A helical minibinder against a VOC domain-containing protein

The starting design was a 77-residue helical minibinder that sat against the C-terminal stretch of its target, a VOC domain-containing protein.

Target sequence, possibly one domain of the protein: MPKMIFVNLPVADLKKSMAFYAAIGFVNNPHFTDDTAACMVWSETIHVMLLTHAKWRTFTARPIPDAGASEVMLALSLDDRAAVDAMNDTAAANGGTADINPVQEHGFMYGRDLTDPDGHVWEAFWMDPAVIPAD

Starting binder: SVEFFKKFISNPKAAKGLVKSMLKSDLFNDEQKEFLKKLLKKVEKGEFKLSDLSDEQFDYMLDFFNREFGPYFSFYR

This is the structural model for those sequences.
Amino acid sequence: MPKMIFVNLPVADLKKSMAFYAAIGFVNNPHFTDDTAACMVWSETIHVMLLTHAKWRTFTARPIPDAGASEVMLALSLDDRAAVDAMNDTAAANGGTADINPVQEHGFMYGRDLTDPDGHVWEAFWMDPAVIPAD
Amino acid sequence: SVEFFKKFISNPKAAKGLVKSMLKSDLFNDEQKEFLKKLLKKVEKGEFKLSDLSDEQFDYMLDFFNREFGPYFSFYR
């Protein structure tokens, strides 16, 4: 069994967030989705669980941060520079925010950081495979 | 690892990107920046060789690489 990550994110408006994550390329898994939680799949091993605030609070007493505060930034590798740009543009068009940090332009690596509607940070990046040494 | 980094900076695109990133940072003193500017010119002309680096220069370039980019390369090994 490959190891998996499930990232739990508290969201204010579950349906709005489901639409956002679908727009940027996640796929809803309806078997693990109800009116309190939505499973959004990036790959077989990478999942986001969108949780209403009420559902989140059944798991922890830790406070939900304000929209301008972050507990984590999540880095997500993409296939090319154009995909990094597309994800940021789509985020801005669907209730998120593009370019919340300075653009990372290193020639061999390109990154632009975005947020979802609740302020959760995704660091979308591309690494040029040509600079990765064999072995 | 040291061998990984040697292979990485032997690629001209990688070397150019790394040196430009180092010059944009505020981590290096005037002497180090002067060297990096000269190194960038060599890289851009296709003339850079690992033997152009003193041991000290190699070490602070490797340290910067590991600190700034190391985790991202672990996903591609």
């Amino acid at each position: 069994m490959p190891k998996m990550i499930f990232v739990n994110l508290p969201v204010a408006d579950l349906k709005k967030s489901m639409a956002f994550y679908a727009a940027i390329g996640f796929v809803n898994n309806p078997h693990f989705t109800d009116d309190t939680a939505a499973c959004m799949v990036w790959s077989e091993t990478i999942h986001v669980m969108l949780l209403t605030h009420a559902k989140w609070r059944t798991f922890t007493a830790r406070p939900i941060p304000d929209a301008g505060a972050s507990e984590v930034m999540l880095a997500l590798s993409l296939d090319d520079r154009a995909a990094v740009d597309a994800m940021n543009d789509t985020a801005a068009a669907n209730g998120g925010t593009a370019d919340i940090n300075p653009v990372q332009e290193h020639g061999f690596m390109y990154g632009r950081d975005l947020t979802d509607p609740d302020g959760h940070v995704w660091e979308a990046f591309w690494m040029d495979p040509a600079v990765i040494p064999a072995d | 690892s040291v061998e990984f980094f040697k292979k990485f900076i032997s690629n001209p695109k990688a070397a150019k990107g790394l040196v430009k990133s180092m010059l944009k940072s505020d981590l290096f003193n005037d002497e180090q920046k002067e060297f990096l500017k000269k190194l960038l010119k060599k890289v851009e002309k296709g003339e850079f060789k690992l033997s152009d680096l003193s041991d000290e220069q190699f070490d602070y370039m490797l340290d910067f690489f590991n600190r700034e980019f190391g985790p991202y390369f672990s996903f591609y090994r």

All structures here were computed, and every verdict on binding is a prediction from a modelled interface rather than a measurement.

Three binder helices met the target. On helix 1, Phe4 and Lys7 lay against target Pro133, Lys7 formed a salt bridge with target Asp135, and Phe8 covered target Phe108 and Val131. In the following loop, Asn11 hydrogen-bonded to the backbone of target Ala130. On helix 2, Lys13 and Ala14 touched target Val131, Lys13 paired with target Asp128, and Ser21 hydrogen-bonded to target His106. Helix 4 supplied a row of aromatic rings: Phe69 on target His106, Phe108 and Met109; Tyr72 on target Met109, Phe125 and Met127; Phe73 on target Phe108, Met127 and Val131; and Tyr76 on target Ile132. Each mutant was made from the incumbent, the best binder up to that point.

Arg77 to Gln was favored by the calculation. Neither side chain at the binder's C-terminus kept a contact with the target, and binder Tyr72 lost its packing against target Met127, so the contacts did not explain the gain. This mutant became the incumbent.

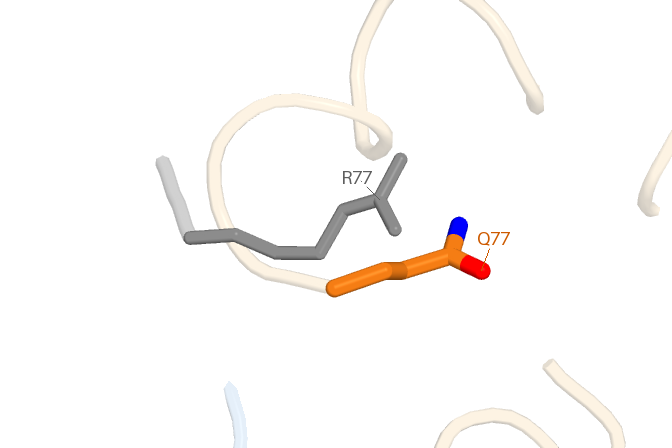
Arg77 to Gln, with the old binder laid onto the new pose and no target residue near enough to draw; close-ups show the old side chain in gray, the new in orange and target residues in blue. The close-ups each come from a single predicted structure, whose polar contacts are dashed; only those that persist from model to model count as bonds in the text.

Ser1 to Gly, Asp55 to Ser, Tyr60 to Phe and Pro71 to Thr were together predicted to be neutral. Position 1 at the N-terminus and the other three in helix 4 had no lasting contact with the target before or after. Binder Tyr76 gave up a contact with target Met127 at no evident cost, and the incumbent stayed.

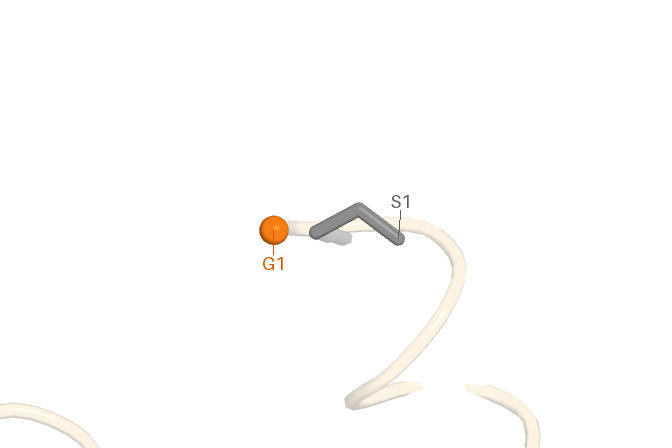
Ser1 to Gly, with no target residue close enough to draw.

With Ser21 to Glu, Lys24 to Phe, Tyr72 to Asp and Phe73 to His, the modelled interface deteriorated sharply. The mutant could not be placed reliably, so its contacts were unknown. In the incumbent, Ser21 bonded to target His106, Lys24 of helix 2 grazed target Glu105, and the two rings covered target Phe108, Met109, Phe125, Met127 and Val131. Putting charged or polar groups on that greasy surface was a plausible cause, though no mutation was isolated. All four were dropped.

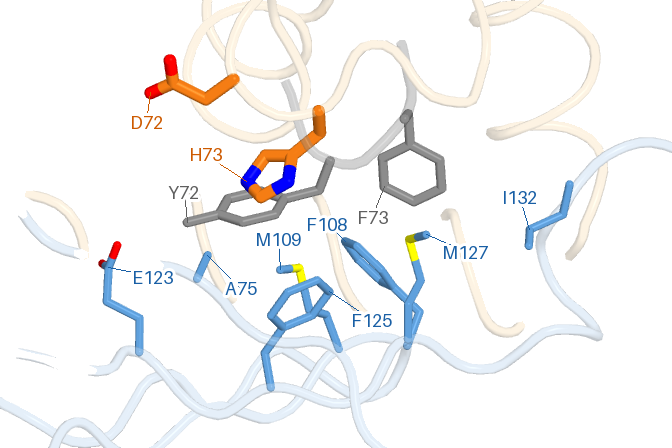
Phe73 to His and Tyr72 to Asp, laid onto the earlier pose, with target residues including Phe108, Met109, Phe125 and Met127.

Lys13 to Val was disfavored by the calculation. Valine still touched target Val131 but lost both the packing and the salt bridge with target Asp128. This short side chain, a poor helix former, may have offered too little in exchange, and lysine stayed.

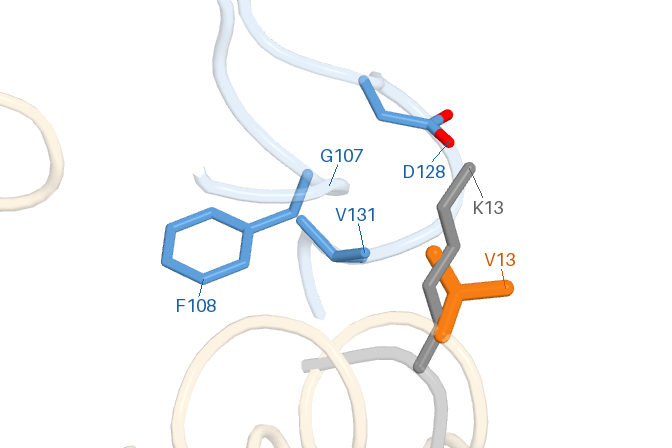
Lys13 to Val beside target Gly107, Phe108, Asp128 and Val131.

Phe8 to Met made the binder less likely to bind, by the model. Methionine kept target Val131 and reached target Pro133, while binder Phe73 picked up target Ile132, but position 8 no longer met target Phe108. The contact between the two aromatic rings was probably worth more than the additions, and Phe8 was retained.

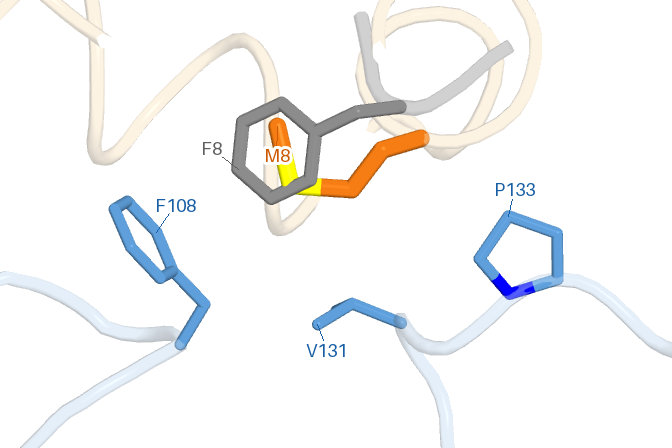
Phe8 to Met with target Phe108, Val131 and Pro133.

Ser21 to Thr combined with Glu68 to Lys was predicted to be beneficial. Threonine preserved the hydrogen bond to target His106 and, with its extra methyl group, also packed against that residue. On helix 4, Lys68 formed a hydrogen bond to target Gln104, where glutamate had made no stable contact. Either or both could have produced the gain, and both passed into the new incumbent.

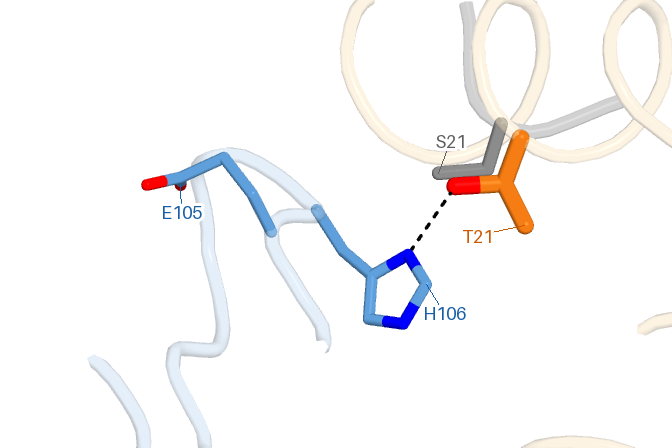
Ser21 to Thr next to target Glu105 and His106.

Phe4 to Met was strongly disfavored by the calculation. Methionine still lay against target Pro133, but binder Asn11 and Lys13 both lost their packing on target Val131. An aromatic face stacks well on a proline ring, and a flexible chain may have held this end of the binder less firmly in place. The mutation was discarded.

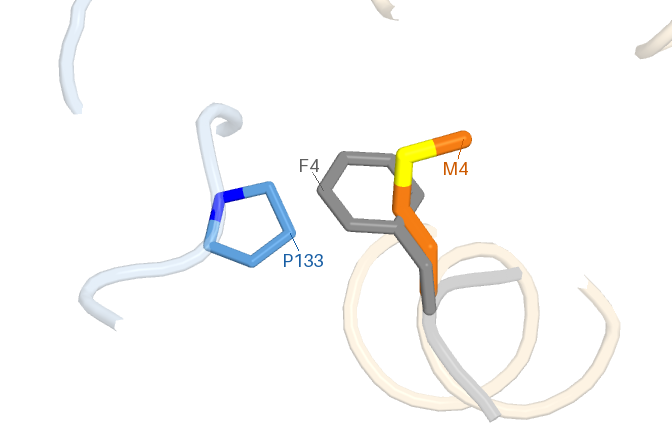
Phe4 to Met against target Pro133.

Asn29 to Thr left the modelled interface about as good as before. This binder loop position engaged the target with neither side chain, which fitted the neutral result. The incumbent was unchanged.

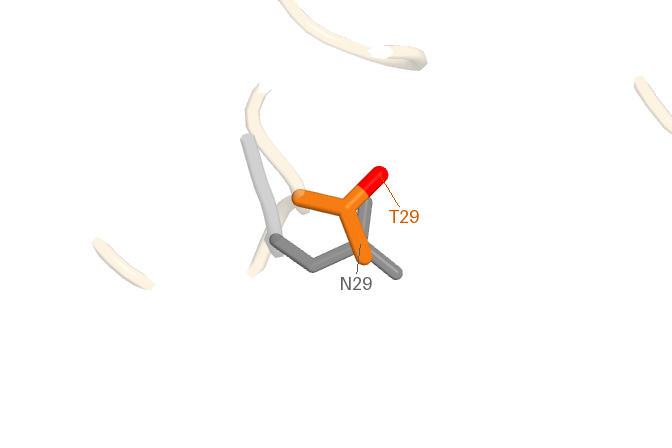
Asn29 to Thr, with no target residue within drawing distance.

Asn11 to Asp was predicted to be deleterious. Asparagine had hydrogen-bonded to the backbone of target Ala130 and rested on target Val131, whereas aspartate only brushed them. The two are similar in shape, but only the amide can donate a hydrogen bond to a backbone carbonyl, which was the likely difference. Asn11 was kept.

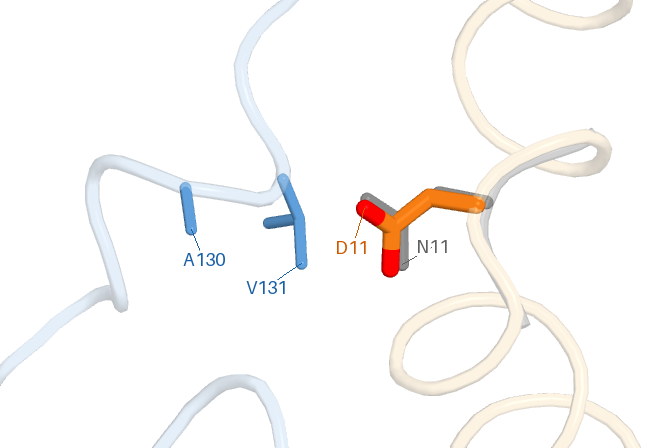
Asn11 to Asp near target Ala130 and Val131.

A mutant carrying Lys7 to Trp, Phe8 to Lys, Ala14 to Ile and Phe73 to Val was far less likely to bind, by the model. No trustworthy pose emerged. Lys7 had leaned on target Pro133, and the other three had surrounded target Val131, with both rings also meeting target Phe108. A buried charge at 8, crowding at 14 or a cavity at 73 could each have disrupted that cluster. None of the mutations was carried forward.

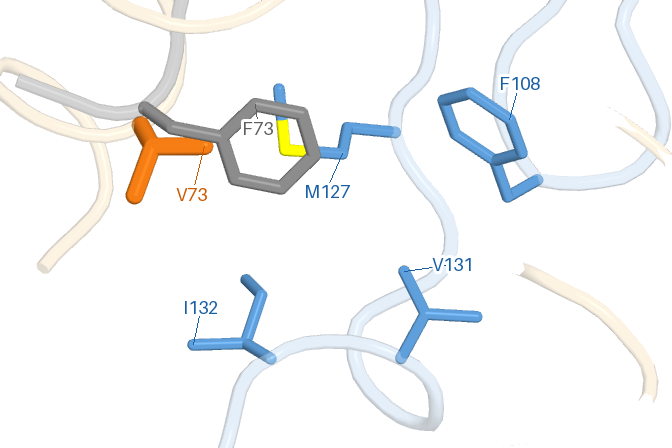
Phe73 to Val, laid onto the earlier pose, with target Phe108, Met127, Val131 and Ile132.

The pair Phe4 to Tyr and Phe69 to Ile was predicted to be strongly deleterious. Tyrosine stayed on target Pro133, and isoleucine kept target His106 and Phe108 but fell short of Met109. Binder Lys68 lost its bond to target Gln104. Several contacts appeared elsewhere: binder Tyr72 bonded to target Gln104, Lys24 bonded to the backbone of target Glu105, and Phe73 touched target Ile132. These evidently did not compensate, although the cost could not be divided between the two mutations. The incumbent stood.

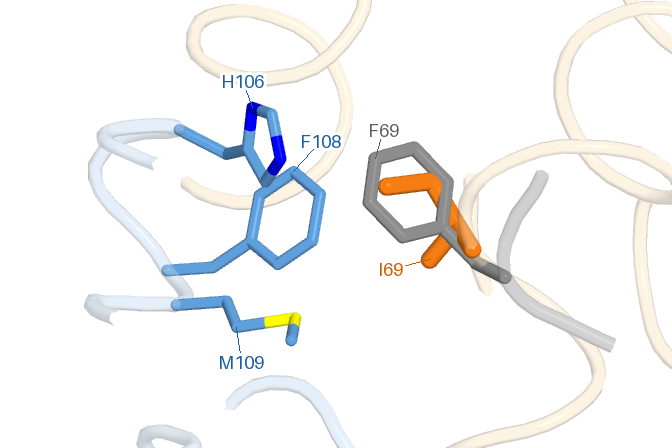
Phe69 to Ile among target His106, Phe108 and Met109.

When Lys13 to Ile, Val19 to Met, Glu56 to Asp and Phe75 to Pro were made together, the modelled interface improved. Isoleucine kept the contact with target Val131 and gave up the salt bridge to target Asp128. Position 19 in helix 2 and positions 56 and 75 in helix 4 made no persistent target contact in either form, while binder Lys24 gained a hydrogen bond to the backbone of target Glu105. Isoleucine is larger than valine and somewhat better suited to a helix, which might account for the contrast with Lys13 to Val, but the other mutations could equally have offset a loss at 13. All four entered the incumbent.

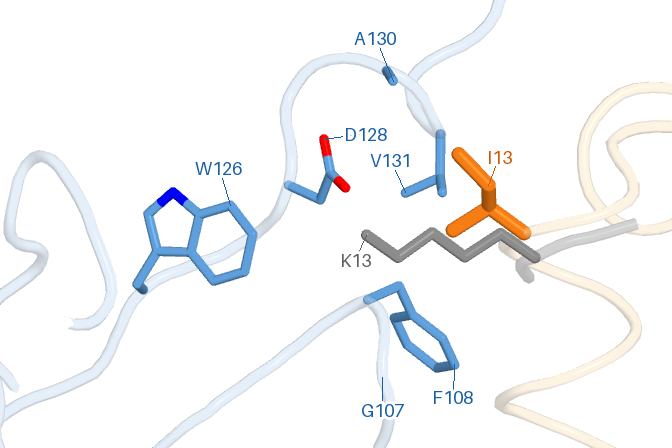
Lys13 to Ile with target residues including Phe108, Asp128, Ala130 and Val131.

Ala14 to Gly with Phe73 to Leu was disfavored by the calculation. Alanine had packed against target Val131, but glycine only skimmed it and target Phe108. Leucine retained target Met127 while losing Phe108 and Val131. Both mutations took carbon away from the same hydrophobic patch, presumably leaving it underpacked, and neither was kept.

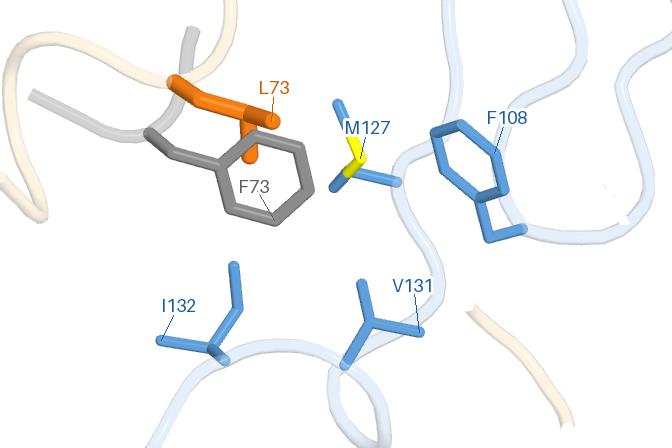
Phe73 to Leu facing target Phe108, Met127, Val131 and Ile132.

Phe8 to Lys, Ile13 to Tyr, Lys24 to Met and Tyr72 to Trp together made binding much less likely, by the model. With no dependable pose, only the former contacts offered clues. Lysine replaced a ring that had covered target Phe108 and Val131, and methionine lacked the amine with which to bond to the backbone of target Glu105. The bulkier residues at 13 and 72 may also have fitted poorly against target Val131, Met109 and Phe125. The mutant was set aside.

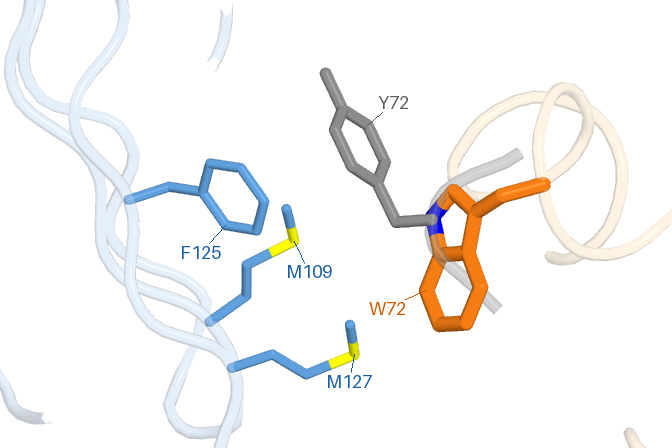
Tyr72 to Trp, laid onto the earlier pose, with target Met109, Phe125 and Met127.

Phe4 to Tyr on its own was predicted to be deleterious. Both rings lay on target Pro133, so the contacts did not explain the loss. Taken with the methionine result, it suggested that this site preferred a side chain both aromatic and wholly nonpolar. Phe4 remained.

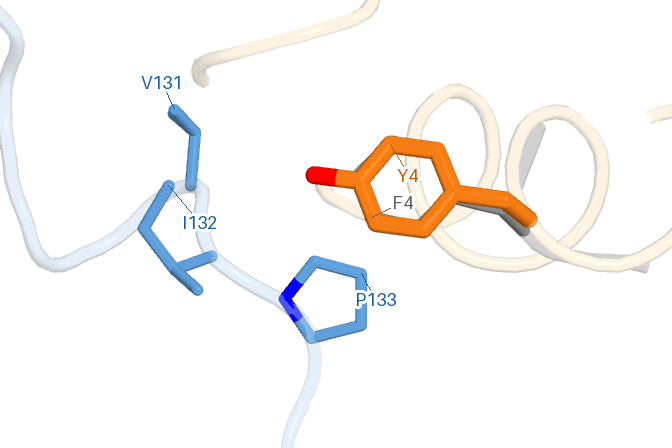
Phe4 to Tyr alongside target Val131, Ile132 and Pro133.

After Phe4 to Met, Lys7 to Leu, Phe8 to Tyr and Gly17 to Gln, the modelled interface deteriorated greatly, and the binder's placement became uncertain. The first three altered the face of helix 1 that had met target Pro133, Phe108 and Val131. Gly17 in helix 2 had lain just within reach of target His106 and Phe108, where glutamine may have lacked room. Phe4 to Met had been costly alone and probably contributed again. The incumbent was retained.

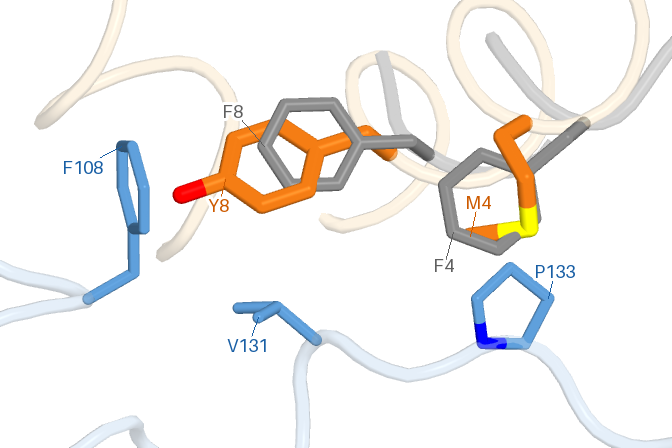
Phe8 to Tyr and Phe4 to Met, laid onto the earlier pose, with target Phe108, Val131 and Pro133.

Phe4 to Glu, Ile13 to Lys, Phe69 to Leu and Phe73 to Tyr were, as a set, heavily disfavored by the calculation. The model settled on no convincing arrangement. Position 13, beside target Val131, merely regained its original residue. Suspicion therefore fell on the replacement of three phenylalanines that had covered the target from His106 and Phe108 across to Pro133, though none could be singled out. These mutations were not adopted.

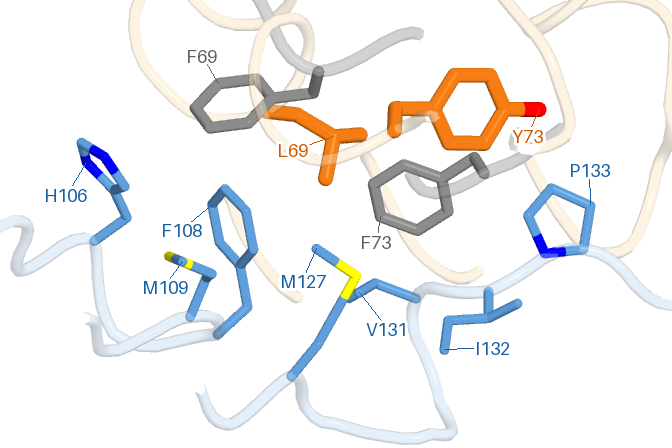
Phe73 to Tyr and Phe69 to Leu with target residues including His106, Phe108, Met109, Met127 and Val131.

The best design overall was thus the incumbent carrying Lys13 to Ile, Val19 to Met, Ser21 to Thr, Glu56 to Asp, Glu68 to Lys, Phe75 to Pro and Arg77 to Gln. By the model it was far more likely to bind than the starting design, and its interface was predicted with confidence.

Final binder: SVEFFKKFISNPIAAKGLMKTMLKSDLFNDEQKEFLKKLLKKVEKGEFKLSDLSDDQFDYMLDFFNRKFGPYFSPYQ

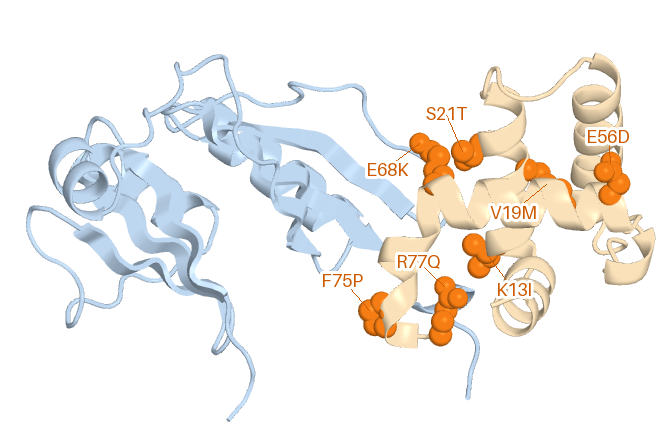
The whole final complex, with the target in pale blue, the binder in pale orange and the side chains that differ from the start as orange spheres.

For this target, the predictions favored aromatic cover over a hydrophobic surface centered on target Phe108 and Val131. Single mutations supported phenylalanine at binder position 4, against target Pro133, and at position 8, against target Phe108 and Val131. Binder Phe69, Tyr72 and Phe73 extended the cover over target Met109, Phe125 and Met127, and the small Ala14 fitted against target Val131, although the evidence for these came only from combined mutations. Binder Tyr76, on target Met127 and Ile132, was never varied.

Around this core, the predictions favored hydrogen-bonding side chains: binder Asn11 to the backbone of target Ala130 and, less certainly, Thr21 to target His106 and Lys24 to the backbone of target Glu105. The bond from binder Lys68 to target Gln104 was not among the final contacts. Nor was the salt bridge to target Asp128, since isoleucine was accepted at binder position 13 alongside other mutations, whereas valine alone was disfavored. The changes to avoid, by the model, were methionine or tyrosine at position 4, methionine at 8, aspartate at 11, and combinations that shrank the core rings or put charges in their place.